The starting design is an 82-residue minibinder that lays its second strand along a strand of its target, a bacterial carbohydrate-binding protein. All structures and binding changes here are computational predictions, not experimental observations.

Target sequence: MRKQIIEPAQPRIALVEPNWLDLEQLVQLELTSEAETHLIEAAFTPNENEGWRAGQPGKQTIRLIFEEPHHIKQIRVVFQELAQARTQEFLLSWLSADGLSYQEIVRQQYNFNPPATCQQVEEYTVDLKAVKALELTINPDISNPGAYASLAHLQLGG

Starting binder: MLIIDAYQRDGDGWERVGWTEANLDVDQLIESVLNLPGPADEVRIEARAADDPDARLDVLAYRDPDDPNRWRQVLRRLPADQ

Binder Val17, Trp19 and Glu21 pair, backbone to backbone, with target Asn111, Gln109 and Arg107. The binder's first helix and flanking loops cover a neighbouring target strand, around Gln120 to Thr125, while its fifth strand runs beside the target's N-terminal segment.

## Gly38Asp

Binder Gly38 sits in a loop, grazing target Ala116. With aspartate tried here, modelled binding holds steady. Asp38 only brushes target Ala116 and Cys118, and binder Pro39 stops resting on Ala116. The carboxylate apparently finds no useful partner, and the starting design remains the baseline.

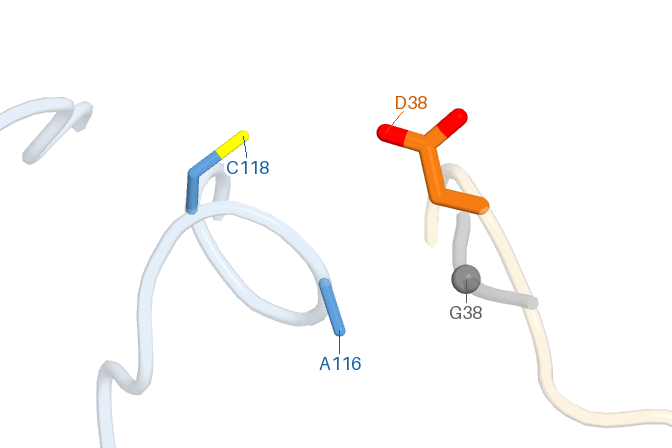
Gly38Asp beside target Ala116 and Cys118, with the old residue gray, the new one orange and target residues blue. Dashes in these pictures mark polar contacts in a single prediction; the text goes by what most predictions agree on, which may be fewer bonds.

## Gly18Ala

Gly18, in the binder's pairing strand, lightly touches target Gln109, Tyr110 and Asn111. Predicted affinity after Gly18Ala is improved, and this becomes the baseline.

Ala18 itself only skims Gln109 and Tyr110, but its neighbours adjust. Binder Thr20 settles against target Gln108 and binder Asn23 pairs with the backbone of target Ile105, while binder Trp19 gives up some contacts. Alanine is less flexible than glycine, so it may steady the strand.

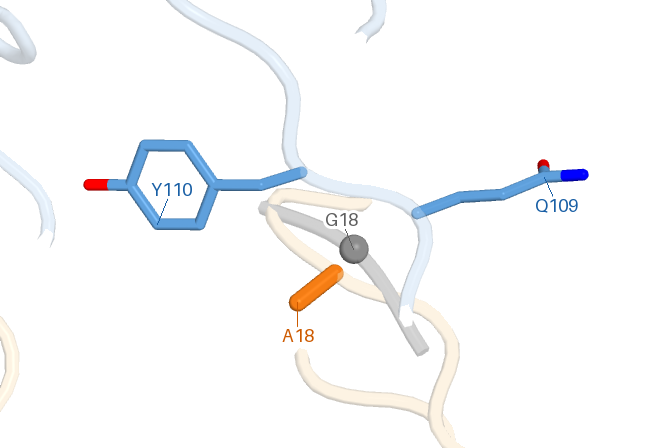
Gly18Ala with target Gln109 and Tyr110.

## Leu78Glu

Binder Leu78, in the loop after the fifth strand, makes glancing contact with target Arg2. Scoring Leu78Glu suggests unchanged binding, so the baseline stays. Glu78 has no lasting partner, the pose shifts, and binder Trp71, Val74 and Arg76 lose contacts with the target's N-terminal segment. That region probably contributes little.

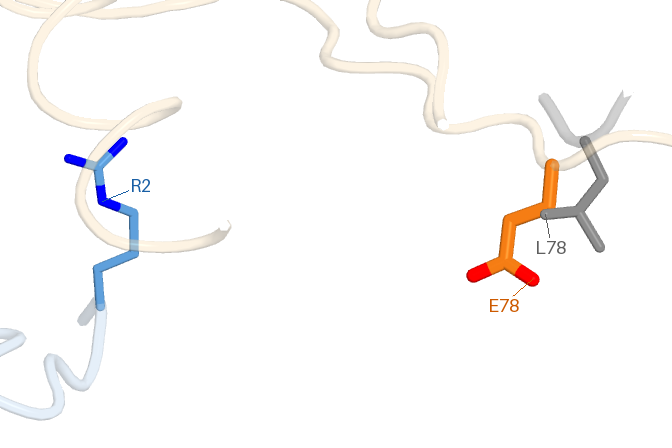
Leu78Glu with target Arg2.

## Ala18Tyr

Binder Ala18 lies lightly against target Gln109 and Tyr110. The Ala18Tyr mutation severely compromises predicted affinity, and alanine stays.

Tyr18 packs against target Gln108 and hydrogen-bonds to it, and binder Glu31 gains a salt bridge to target Arg12. These gains do not explain the loss. Possibly a site that accommodates a methyl group cannot take an aromatic ring without strain.

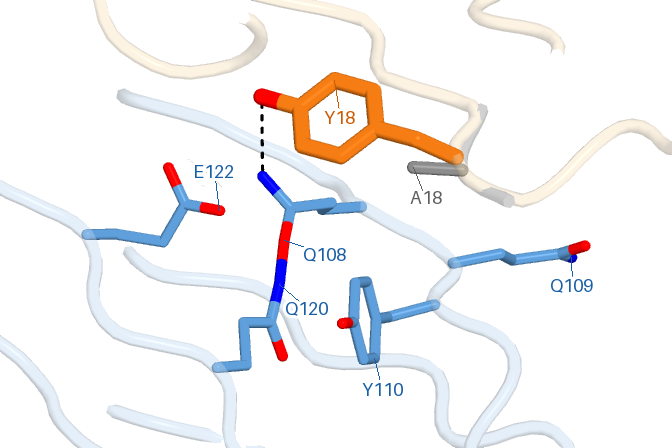
Ala18Tyr among target Gln108, Gln109, Tyr110, Gln120 and Glu122.

## Ser32Asn

Ser32, on the binder's first helix, hydrogen-bonds to target Glu122. When Ser32Asn is introduced, the modelled complex is tighter, and the mutation joins Gly18Ala in the baseline.

Asn32 keeps the Glu122 bond and also reaches the backbone of target Glu123. The longer amide side chain likely helps by engaging main-chain groups that serine does not.

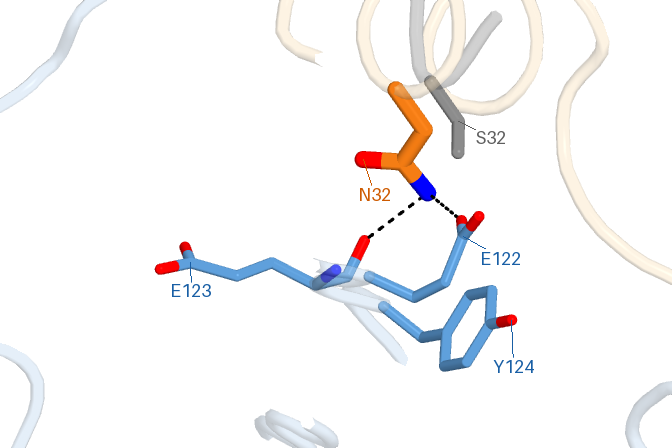
Ser32Asn with target Glu122, Glu123 and Tyr124.

## Leu24Gly

Binder Leu24, in the loop before the helix, nestles against target Ile105 and Tyr124. With glycine tried here, computed binding drops sharply, so leucine is retained.

Gly24 holds no stable contact, and the backbone bond from binder Asn23 to target Ile105 disappears. New packing elsewhere, including binder Leu29 on Tyr124, does not compensate. The mutation probably removes a hydrophobic anchor and loosens the loop.

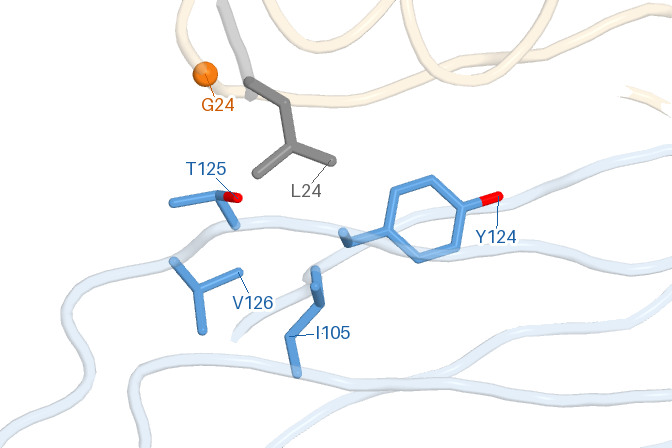
Leu24Gly with target Ile105, Tyr124, Thr125 and Val126.

## Arg76Leu

Arg76, on the binder's fifth strand, brushes target Lys3 and Gln4. Expected affinity after Arg76Leu is essentially unchanged, as is the baseline. Leu76 makes no persistent contact, which suggests the arginine's charge adds little.

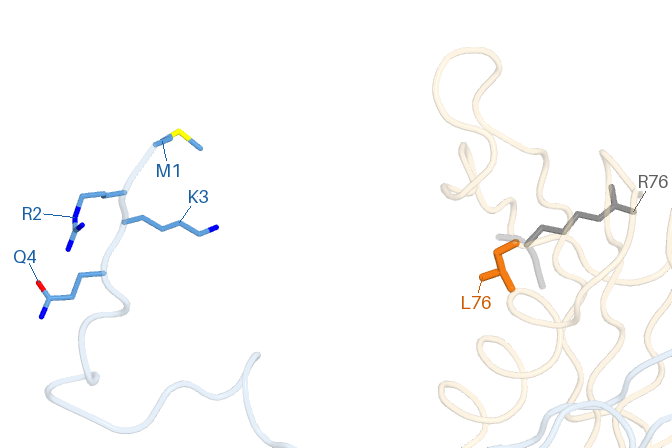
Arg76Leu with target Met1, Arg2, Lys3 and Gln4.

## Arg77Gln

Next door, binder Arg77 loosely meets target Met1, Arg2 and Lys3. Scoring Arg77Gln suggests much the same binding, and it is not adopted. Gln77 hydrogen-bonds to the backbone of Arg2, but a bond to a possibly mobile chain end may be worth little.

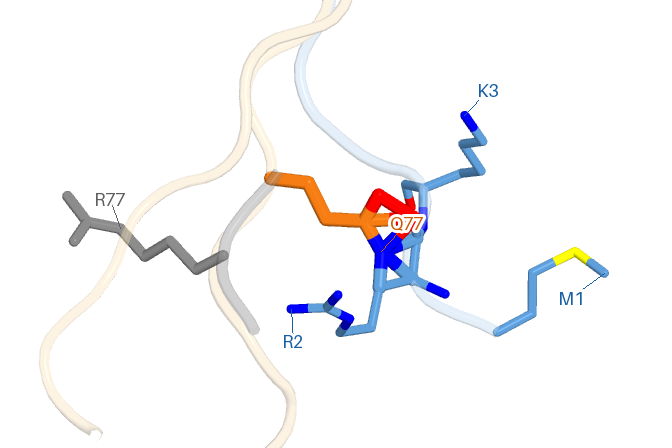
Arg77Gln with target Met1, Arg2 and Lys3.

## Glu15Asp

Glu15, early in the binder's pairing strand, only just reaches target Asn113 in the baseline. The Glu15Asp mutation spares predicted affinity but is not carried forward. The shorter aspartate falls out of steady contact, so that interaction appears dispensable.

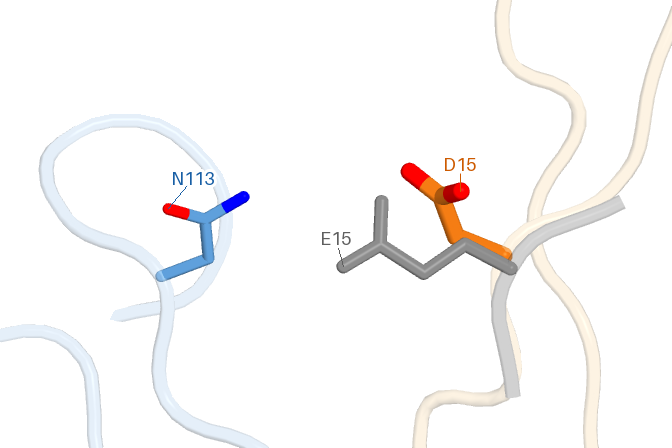
Glu15Asp with target Asn113.

## Leu75Val

Binder Leu75, in the fifth strand, skims target Lys3, Gln4 and Ile5. When Leu75Val is introduced, the complex is predicted to be about as tight, and the baseline stands. Val75 has no stable target contact. Elsewhere, binder Val17 gains packing on target Tyr110 and binder Asn32 loses its bond to target Glu122, with no evident net effect.

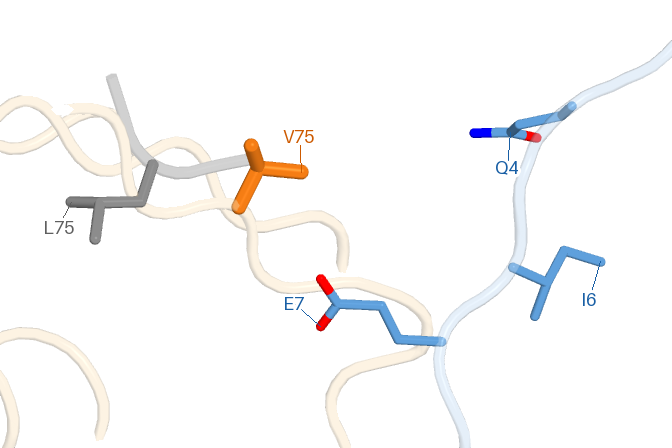
Leu75Val with target Gln4, Ile6 and Glu7.

## Leu36Lys

Binder Leu36, in the loop after the helix, rests on target Tyr110 and Gln120. Trying lysine leaves modelled binding level, so leucine stays in the baseline. Lys36 exchanges that packing for a salt bridge with target Glu122, while binder Val17 settles onto Tyr110. The gains and losses plausibly cancel.

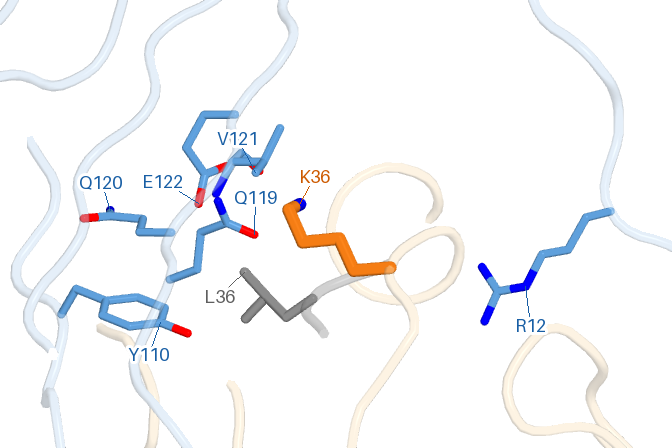
Leu36Lys among target Arg12, Tyr110, Gln119, Gln120, Val121 and Glu122.

## Thr20Leu

Thr20, in the binder's pairing strand, both packs against and hydrogen-bonds to target Gln108. Computed affinity after Thr20Leu is reduced, and threonine is kept.

Leu20 preserves the packing but has no hydroxyl for the bond, and binder Asn32 also lets go of target Glu122. The likely cost is the lost polar contact with Gln108, perhaps together with threonine's strand-favoring beta branch.

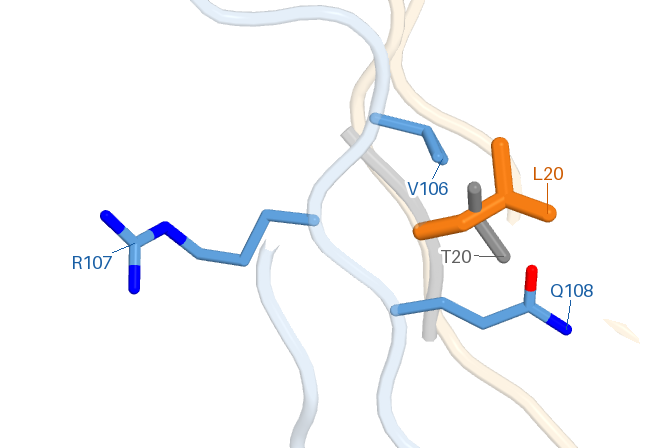
Thr20Leu with target Val106, Arg107 and Gln108.

## Glu31Ala

In the baseline, Glu31 on the binder's helix merely grazes target Gln10. Scoring Glu31Ala suggests no real change in binding, and glutamate remains. Ala31 makes no lasting contact, consistent with a peripheral position.

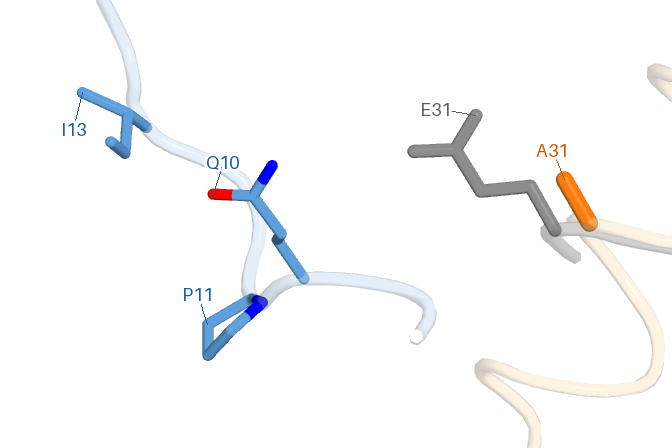
Glu31Ala with target Gln10, Pro11 and Ile13.

## Arg70Thr

Binder Arg70 sits in a loop, with no regular target partner in the baseline. The Arg70Thr mutation leaves predicted affinity about where it was and is set aside. Thr70 brushes target Pro8, presumably too lightly to matter.

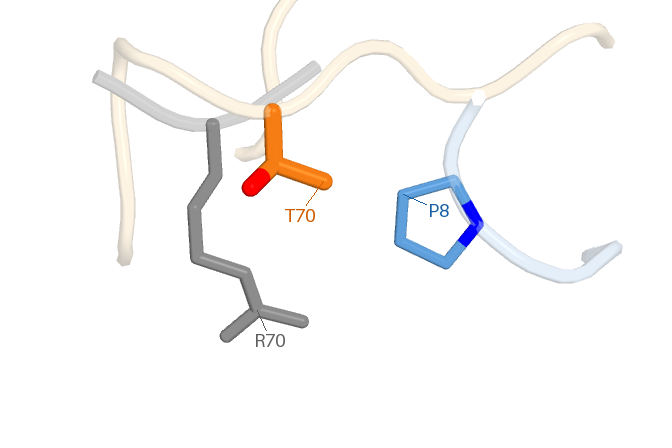
Arg70Thr with target Pro8.

## Leu36Gln

Binder Leu36 still lies against target Tyr110 and Gln120. When Leu36Gln is introduced, the computed complex is tighter, and this variant becomes the baseline.

Gln36 packs against target Val121 and hydrogen-bonds to its backbone and to target Glu122, while binder Ala18 now rests on Tyr110. Lysine also reaches Glu122 without a predicted gain, so the engagement of Val121 may be what distinguishes glutamine.

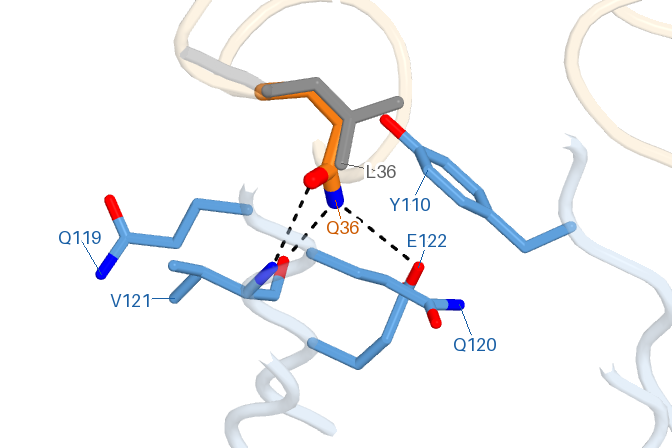
Leu36Gln among target Tyr110, Gln119, Gln120, Val121 and Glu122.

## Trp19Thr

Binder Trp19 lies across target Arg107 and Gln109 and pairs with the latter's backbone. Predicted affinity after Trp19Thr is about the same, so the baseline keeps tryptophan. Thr19 loses the ring's packing but preserves the backbone bond, suggesting that the main chain matters most here.

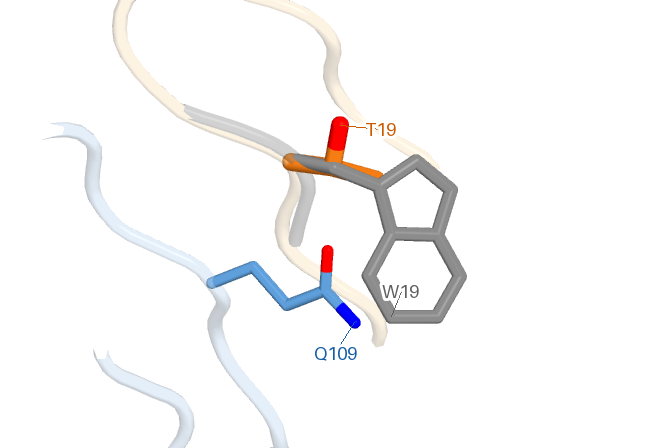
Trp19Thr with target Gln109, the old binder laid onto the new pose.

## The resulting design

The best design is Gly18Ala/Ser32Asn/Leu36Gln. It is predicted to bind far better than the start, and its interface is modelled with confidence.

Final binder: MLIIDAYQRDGDGWERVAWTEANLDVDQLIENVLNQPGPADEVRIEARAADDPDARLDVLAYRDPDDPNRWRQVLRRLPADQ

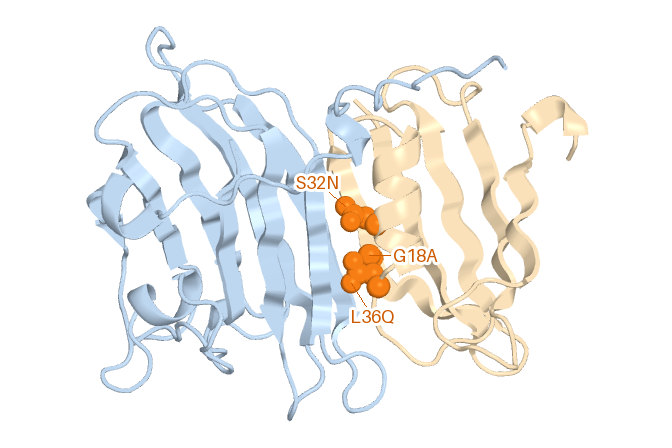
The whole final complex, with the target pale blue, the binder pale orange and side chains that differ from the start as orange spheres.

## What this target wants

The predictions favor a binder strand paired with target Arg107 to Asn111 through the backbones of binder residues 17, 19 and 21. Within that strand, position 18 does best with a small side chain, alanine, against target Tyr110, and position 20 with threonine, which can hydrogen-bond to target Gln108. Just beyond, hydrophobic Leu24 appears to anchor the binder on target Tyr124.

Along the neighbouring target strand, the predictions favor neutral amides that reach the backbone: binder Asn32 to target Glu123, and binder Gln36 to target Val121. Binder Gln28 does likewise at target Thr125, though no variant tests it.

The substitutions to avoid, by these predictions, are a bulky tyrosine at 18, glycine at 24 and nonpolar leucine at 20. Mutations facing the target's N-terminal segment make little computed difference, and that segment is absent from the final interface.